Client: What surface does my minibinder cover on this bacterial CENP-V/GFA domain-containing protein?

Target: MIGQMEQVMRQGHCHCKSVCYEFGGSPLTCYACHCTDCQSSTGSAFTLSMIVNQSDVTVIEGSVAVDGFSHNGADIERHHCESCGSVLWFSGKEYPGILALKPGSFDDTSWFSPVAHLWVRSKQPWLVLNSSIKQFEEQPEMAELFGLWESLNR

Starting binder: SVAVIHEMVRQIMGELNPEKRALGRAHIADYRVEMRAAKREFRAAMRAARASGGNAEQNVAEARKNGKREQRIVQDQLLIQLIMLRRQQN

Co-folded model of the target and the binder:
Amino acid sequence: MIGQMEQVMRQGHCHCKSVCYEFGGSPLTCYACHCTDCQSSTGSAFTLSMIVNQSDVTVIEGSVAVDGFSHNGADIERHHCESCGSVLWFSGKEYPGILALKPGSFDDTSWFSPVAHLWVRSKQPWLVLNSSIKQFEEQPEMAELFGLWESLNR
Amino acid sequence: SVAVIHEMVRQIMGELNPEKRALGRAHIADYRVEMRAAKREFRAAMRAARASGGNAEQNVAEARKNGKREQRIVQDQLLIQLIMLRRQQN
Repeated sequence: MIGQMEQVMRQGHCHCKSVCYEFGGSPLTCYACHCTDCQSSTGSAFTLSMIVNQSDVTVIEGSVAVDGFSHNGADIERHHCESCGSVLWFSGKEYPGILALKPGSFDDTSWFSPVAHLWVRSKQPWLVLNSSIKQFEEQPEMAELFGLWESLNR
Repeated sequence: SVAVIHEMVRQIMGELNPEKRALGRAHIADYRVEMRAAKREFRAAMRAARASGGNAEQNVAEARKNGKREQRIVQDQLLIQLIMLRRQQN
């Protein structure tokens, strides 16, 4: 099935597995972000995001808590397991009905690959990135990220 | 950029069946209303920033950045709506 992404039902969970969800669609786009806010908020070199339609995500077990914060003038809501605190996805008022799902929470992560690296001007120097994946020094327009997904996955 | 967004909108609209294309045209009409509103707000913010006295240069720069950001959000919302509409017809 080269060059096509089948619509596949995928499951994910928080670290403690008390929250389980299903994702039954295709992403709008996906990426790795190396900005310093993403580094500090995760305690990692970068974060991964899969931009999805909220209606494609269903919580099938457990309780998801929500807390909010303001980031560069945008109100962001962090959705996490109430018990263990694992972040499952973000949402924001600017893009209603859209989630930034954290693909590390899938039961099987081996299929995931970002279409771009964002904010490589603040990437930790020890990381060597695959040169076949698009790199942006800072934040690109979302339309460009949508276009990259379409060109690689349609 | 604007050229990429317009090409994507045109391509998606061309891929929609007649029923979905009618819905896509409604989304484009809503987009035009929202974009006119965003541009009016941008012009008003620029006028206010220019009239702000000793901080005018900084206030103009911030108003320009915020106005362009709001216009890009309106464009992104249209694209998302059209992408989802195309997926619904499969």

Consultant: It covers a hydrophobic patch formed by target L28, Y95, I98 and F146, bordered by the acidic E94, E141 and E150. The binder's third helix makes most of the contact, helped by its first. All structures and binding effects here are computed predictions, not laboratory measurements.

Client: The first step is I73A, in helix 3, where the isoleucine rests against target E94 and Y95. What happens?

Consultant: Predicted binding is improved, making this the baseline, the best design so far. Alanine keeps both contacts, and binder R69 now lies against target E94. A smaller residue probably lets the helix settle more comfortably.

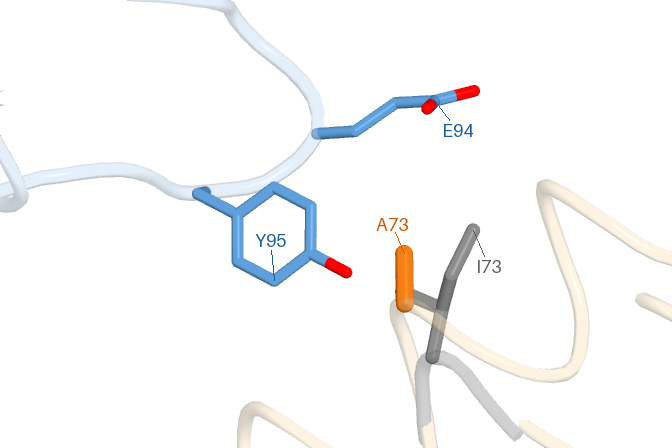
I73A beside target E94 and Y95, with the old side chain gray, the new one orange and target residues blue. Dashes in these pictures mark polar contacts in a single prediction; the text goes by what most predictions agree on, which may be fewer bonds.

Client: What about A73L, Q77R and R86L? Binder Q77 only grazes the target around E94, while R86 forms a salt bridge with target E150.

Consultant: Predicted binding is reduced, so the baseline stands. L73 keeps alanine's partners and R77 hydrogen-bonds to target E94's backbone, but L86 finds no lasting contact. The lost bridge or the bulk at 73 may be responsible.

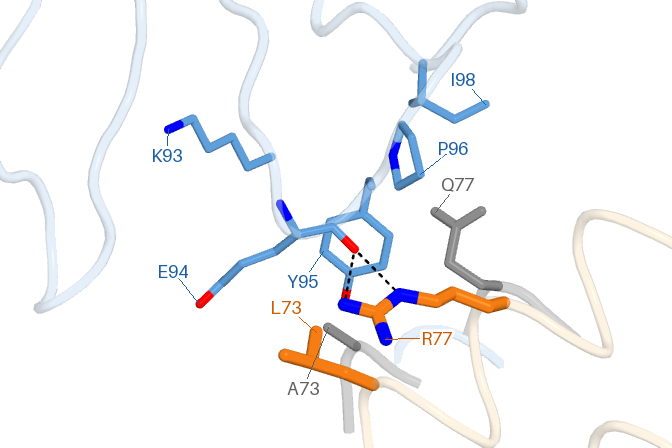
Q77R and A73L near target E94, Y95 and P96.

Client: And R69N with R87D? These arginines pair with target E94 and E150 respectively, and both hydrogen-bond to target loop backbones.

Consultant: That pair is dropped, as predicted binding is reduced. N69 merely brushes target E94, and D87 target S26. Both likely lack the reach and positive charge this acidic border favors.

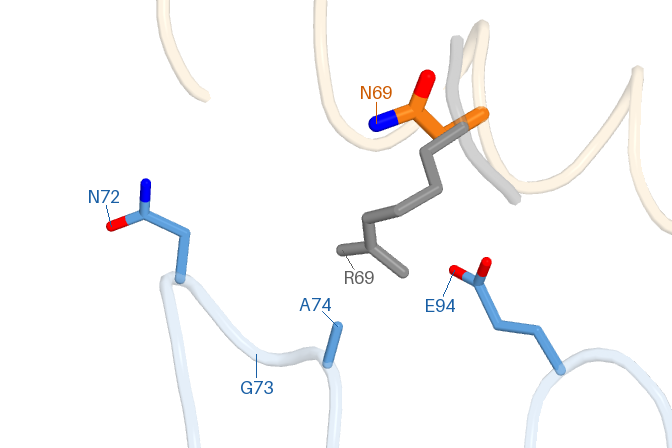
R69N beside target N72, A74 and E94.

Client: Next come Q11M and A73K. Q11, in helix 1, skims target R154, and A73 sits against target E94 and Y95.

Consultant: Predicted binding is sharply reduced, and neither is kept. M11 has no stable partner, while K73 touches target E94 but loses Y95. Lysine may fit poorly despite the nearby acid, though its effect isn't isolated.

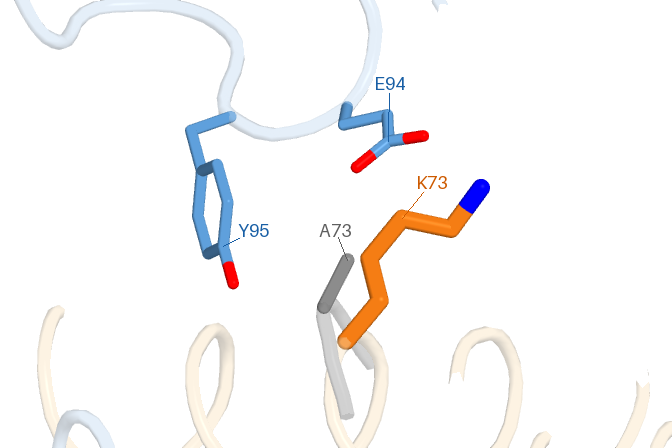
A73K beside target E94 and Y95.

Client: Suppose A73L comes with D76N and M84Y? D76 hydrogen-bonds to target Y95 and leans on it and M142; M84 lightly touches target L28 and N53.

Consultant: The baseline stays, because predicted binding is reduced. L73 retains its neighbors, and Y84 meets target L28 and N53, bonding to the latter's backbone. N76 keeps the hydrogen bond but loses the packing. That loss, or crowding from the larger residues, could outweigh the gains.

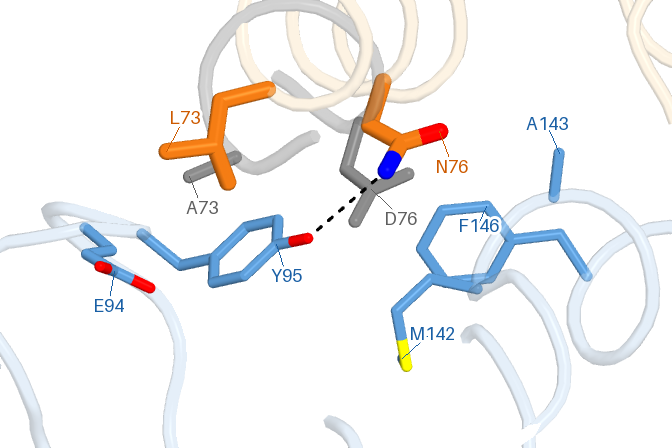
D76N and A73L near target E94, Y95 and M142.

Client: How do E70K, D76G and Q77R fare? E70 sits near the like-charged target E94, D76 holds target Y95 and M142, and Q77 makes only glancing contact.

Consultant: Together they give improved predicted binding, and all enter the baseline. K70 and G76 hardly touch the target, while R77 bonds to target E94's backbone and binder I80 gains target Y95. Removing two acids near an acidic surface plausibly helps, but no single change can take the credit.

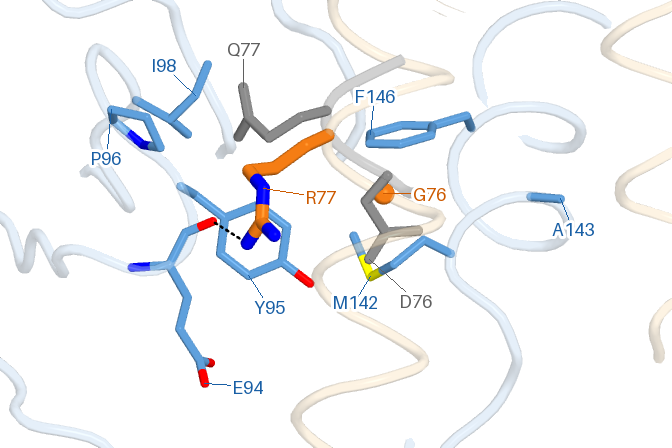
D76G and Q77R near target E94, Y95 and M142.

Client: I80 nestles among target L28, Y95, I98 and F146. What does I80M do?

Consultant: It leaves predicted binding reduced, so isoleucine stays. Methionine loses target L28 while keeping the others. A flexible, unbranched chain seems to fill this spot less well.

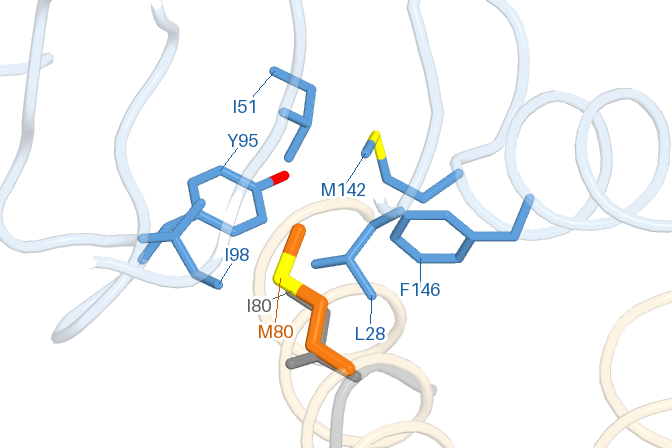
I80M among target L28, Y95, I98 and F146.

Client: And I80L, replacing the same isoleucine in that hydrophobic cluster?

Consultant: Predicted binding is again reduced, and I80 remains. Leucine reaches the same partners, but binder I83 loses target L28. Both replacements suggest that isoleucine's shape matters beyond its hydrophobicity.

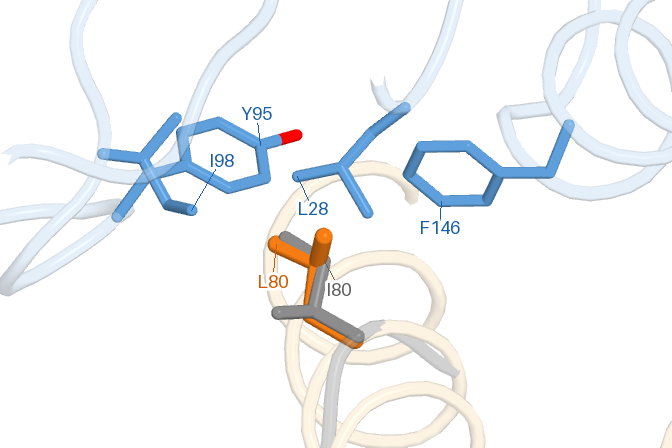
I80L among target L28, Y95, I98 and F146.

Client: What of I83M with R86K? I83 lies on target L28 and F146, and R86 bridges to target E150 and touches R154.

Consultant: With these, predicted binding is reduced, so neither carries forward. M83 keeps both hydrophobic partners, but K86 scarcely reaches target E150. Losing the salt bridge is a likely cause, though methionine may contribute.

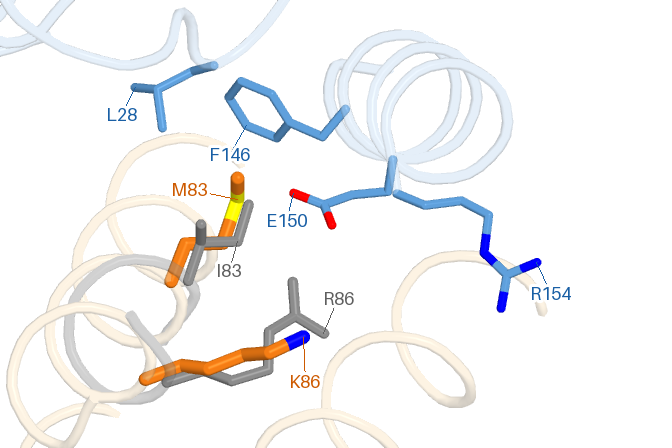
I83M and R86K near target L28, F146, E150 and R154.

Client: Then R69P? The arginine pairs with target E94, rests on target A74 and bonds to target G73's backbone.

Consultant: Reduced predicted binding keeps R69 in place. Proline makes no persistent contact, and a new bridge from binder R77 to target E94 apparently cannot compensate. Proline may also distort the helix.

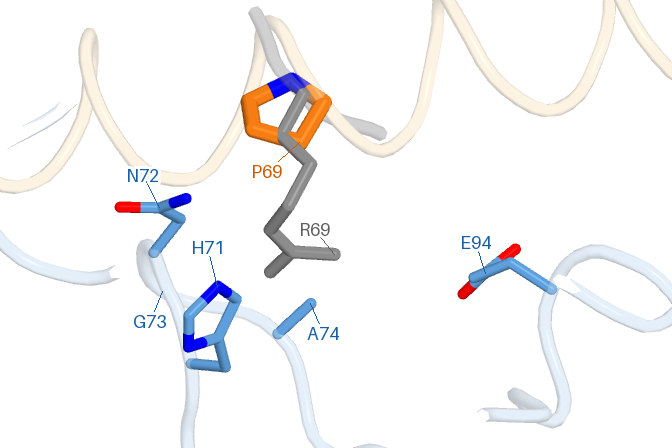
R69P beside target G73, A74 and E94.

Client: Consider E15W, K70R and I83N. E15 pairs with target R154, K70 grazes target E94, and I83 covers target L28 and F146.

Consultant: Predicted binding is greatly reduced, and the baseline holds. The binder cannot be placed reliably, so there are no new contacts to interpret. Polar asparagine on a hydrophobic patch is one suspect, and removing E15's salt bridge is another.

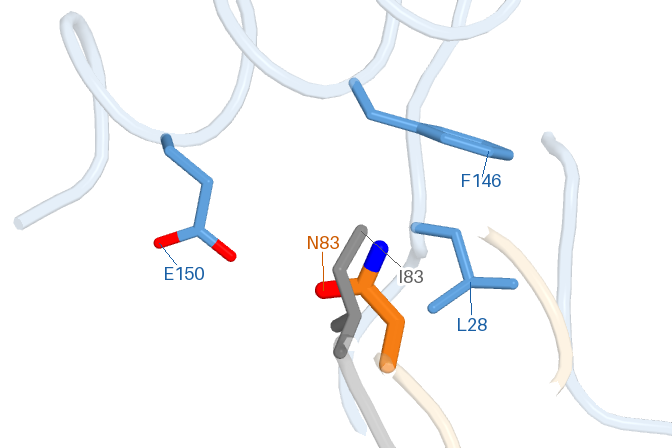
I83N with target L28, F146 and E150.

Client: How about N66K and A73I? N66 just brushes target G73, and binder A73 still meets target E94 and Y95.

Consultant: Here predicted binding is reduced, so both are set aside. K66 has no steady partner; I73 keeps alanine's contacts, but binder I80 loses target L28. As in the first step, bulk at 73 appears unfavorable.

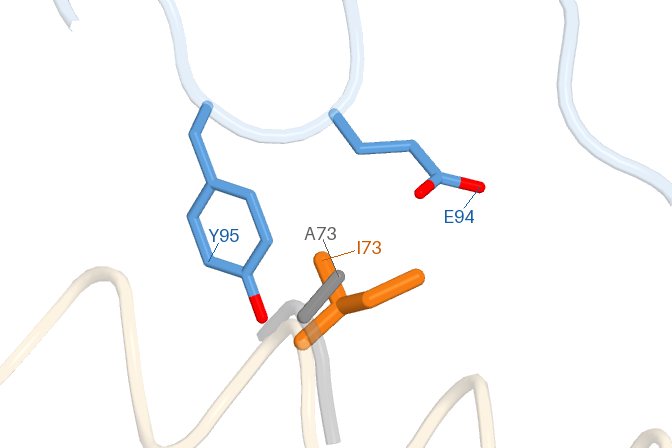
A73I beside target E94 and Y95.

Client: What follows from I5F and Q75R? I5, in helix 1, barely reaches target A143, and Q75 is similarly loose against target E141.

Consultant: Predicted binding is improved, and both join the baseline. F5 remains peripheral, while R75 lies against target E141 and forms a salt bridge. Binder S1 and V4 also gain target E144. The new charge pair is the likelier explanation, though neither change appears alone.

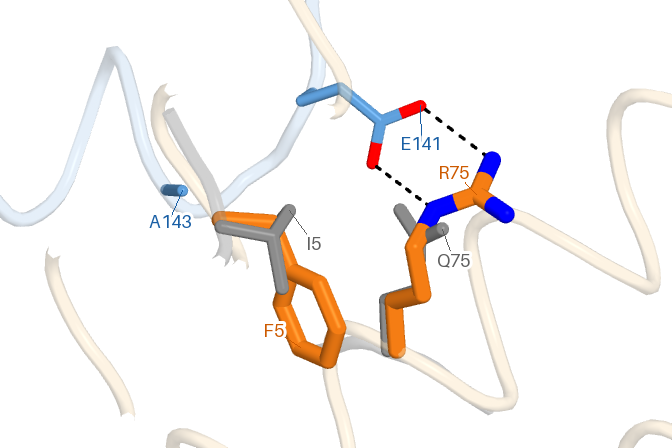
Q75R and I5F near target E141 and A143.

Client: And I83L, where isoleucine contacts target L28 and F146?

Consultant: Predicted binding is essentially unchanged, so I83 stays. Leucine holds only target F146, and binder R87 loses its bonds to the target backbone, while binder E15 gains a bridge to target R154. These shifts may cancel out.

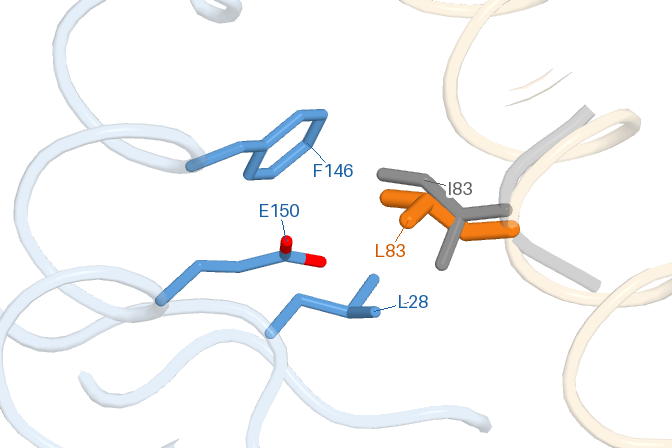
I83L beside target L28, F146 and E150.

Client: Take F5R, R69E and I83T. F5 skims target A143, R69 bridges to target E94, and I83 rests on target L28 and F146.

Consultant: Predicted binding is strongly reduced, and none is retained. R5 settles against target A143, but E69 loses steady contact and T83 hardly meets its hydrophobic neighbors. Repulsion from target E94 and poorer packing probably combine.

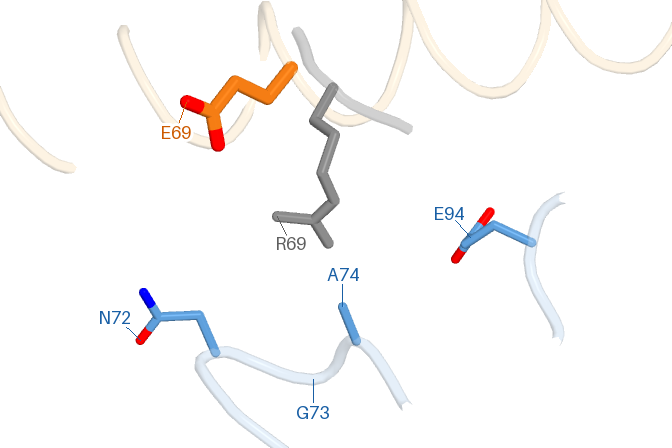
R69E beside target G73, A74 and E94.

Client: What about V4L? That helix 1 valine touches target A143 and E144.

Consultant: It leaves predicted binding about unchanged, so valine remains. Leucine keeps the same partners, and binder M8 gains target G147. This edge position seems to accept either size.

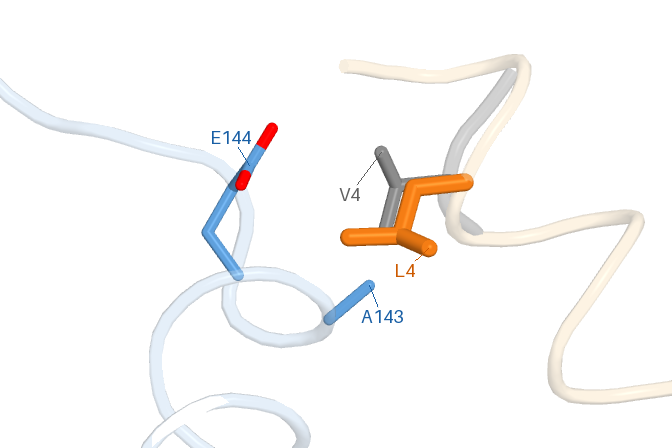
V4L beside target A143 and E144.

Client: Which design is best overall?

Consultant: The one carrying I5F, E70K, I73A, Q75R, D76G and Q77R. Its predicted binding is greatly improved over the start, and its interface is modelled with confidence.

Its sequence is: SVAVFHEMVRQIMGELNPEKRALGRAHIADYRVEMRAAKREFRAAMRAARASGGNAEQNVAEARKNGKRKQRAVRGRLLIQLIMLRRQQN

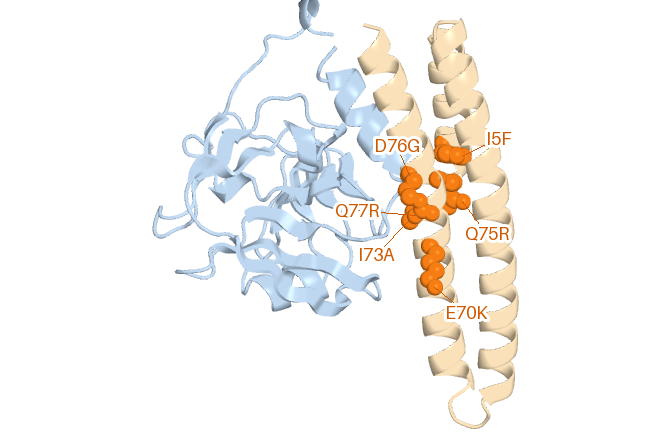
The whole final complex, with the target pale blue, the binder pale orange and side chains differing from the start as orange spheres.

Client: So what does this target want from a binder?

Consultant: The predictions favor a hydrophobic center on helix 3, with L79, I80 and I83 covering the patch around target L28 and F146. Position 80 prefers isoleucine, 83 also tolerates leucine, and 73 does best with a small alanine beside target Y95. Binder V4 and M8 add support from helix 1.

Around that center they favor arginines: binder R69 and R77 at target E94, R75 at target E141, R86 at target E150, and R87 at the backbone of target S26 and P27. They disfavor proline at 69 and bulk at 73. On the less certain evidence of combined changes, they also disfavor polar residues at 83, shorter replacements for those arginines, and acids facing the target's acidic border.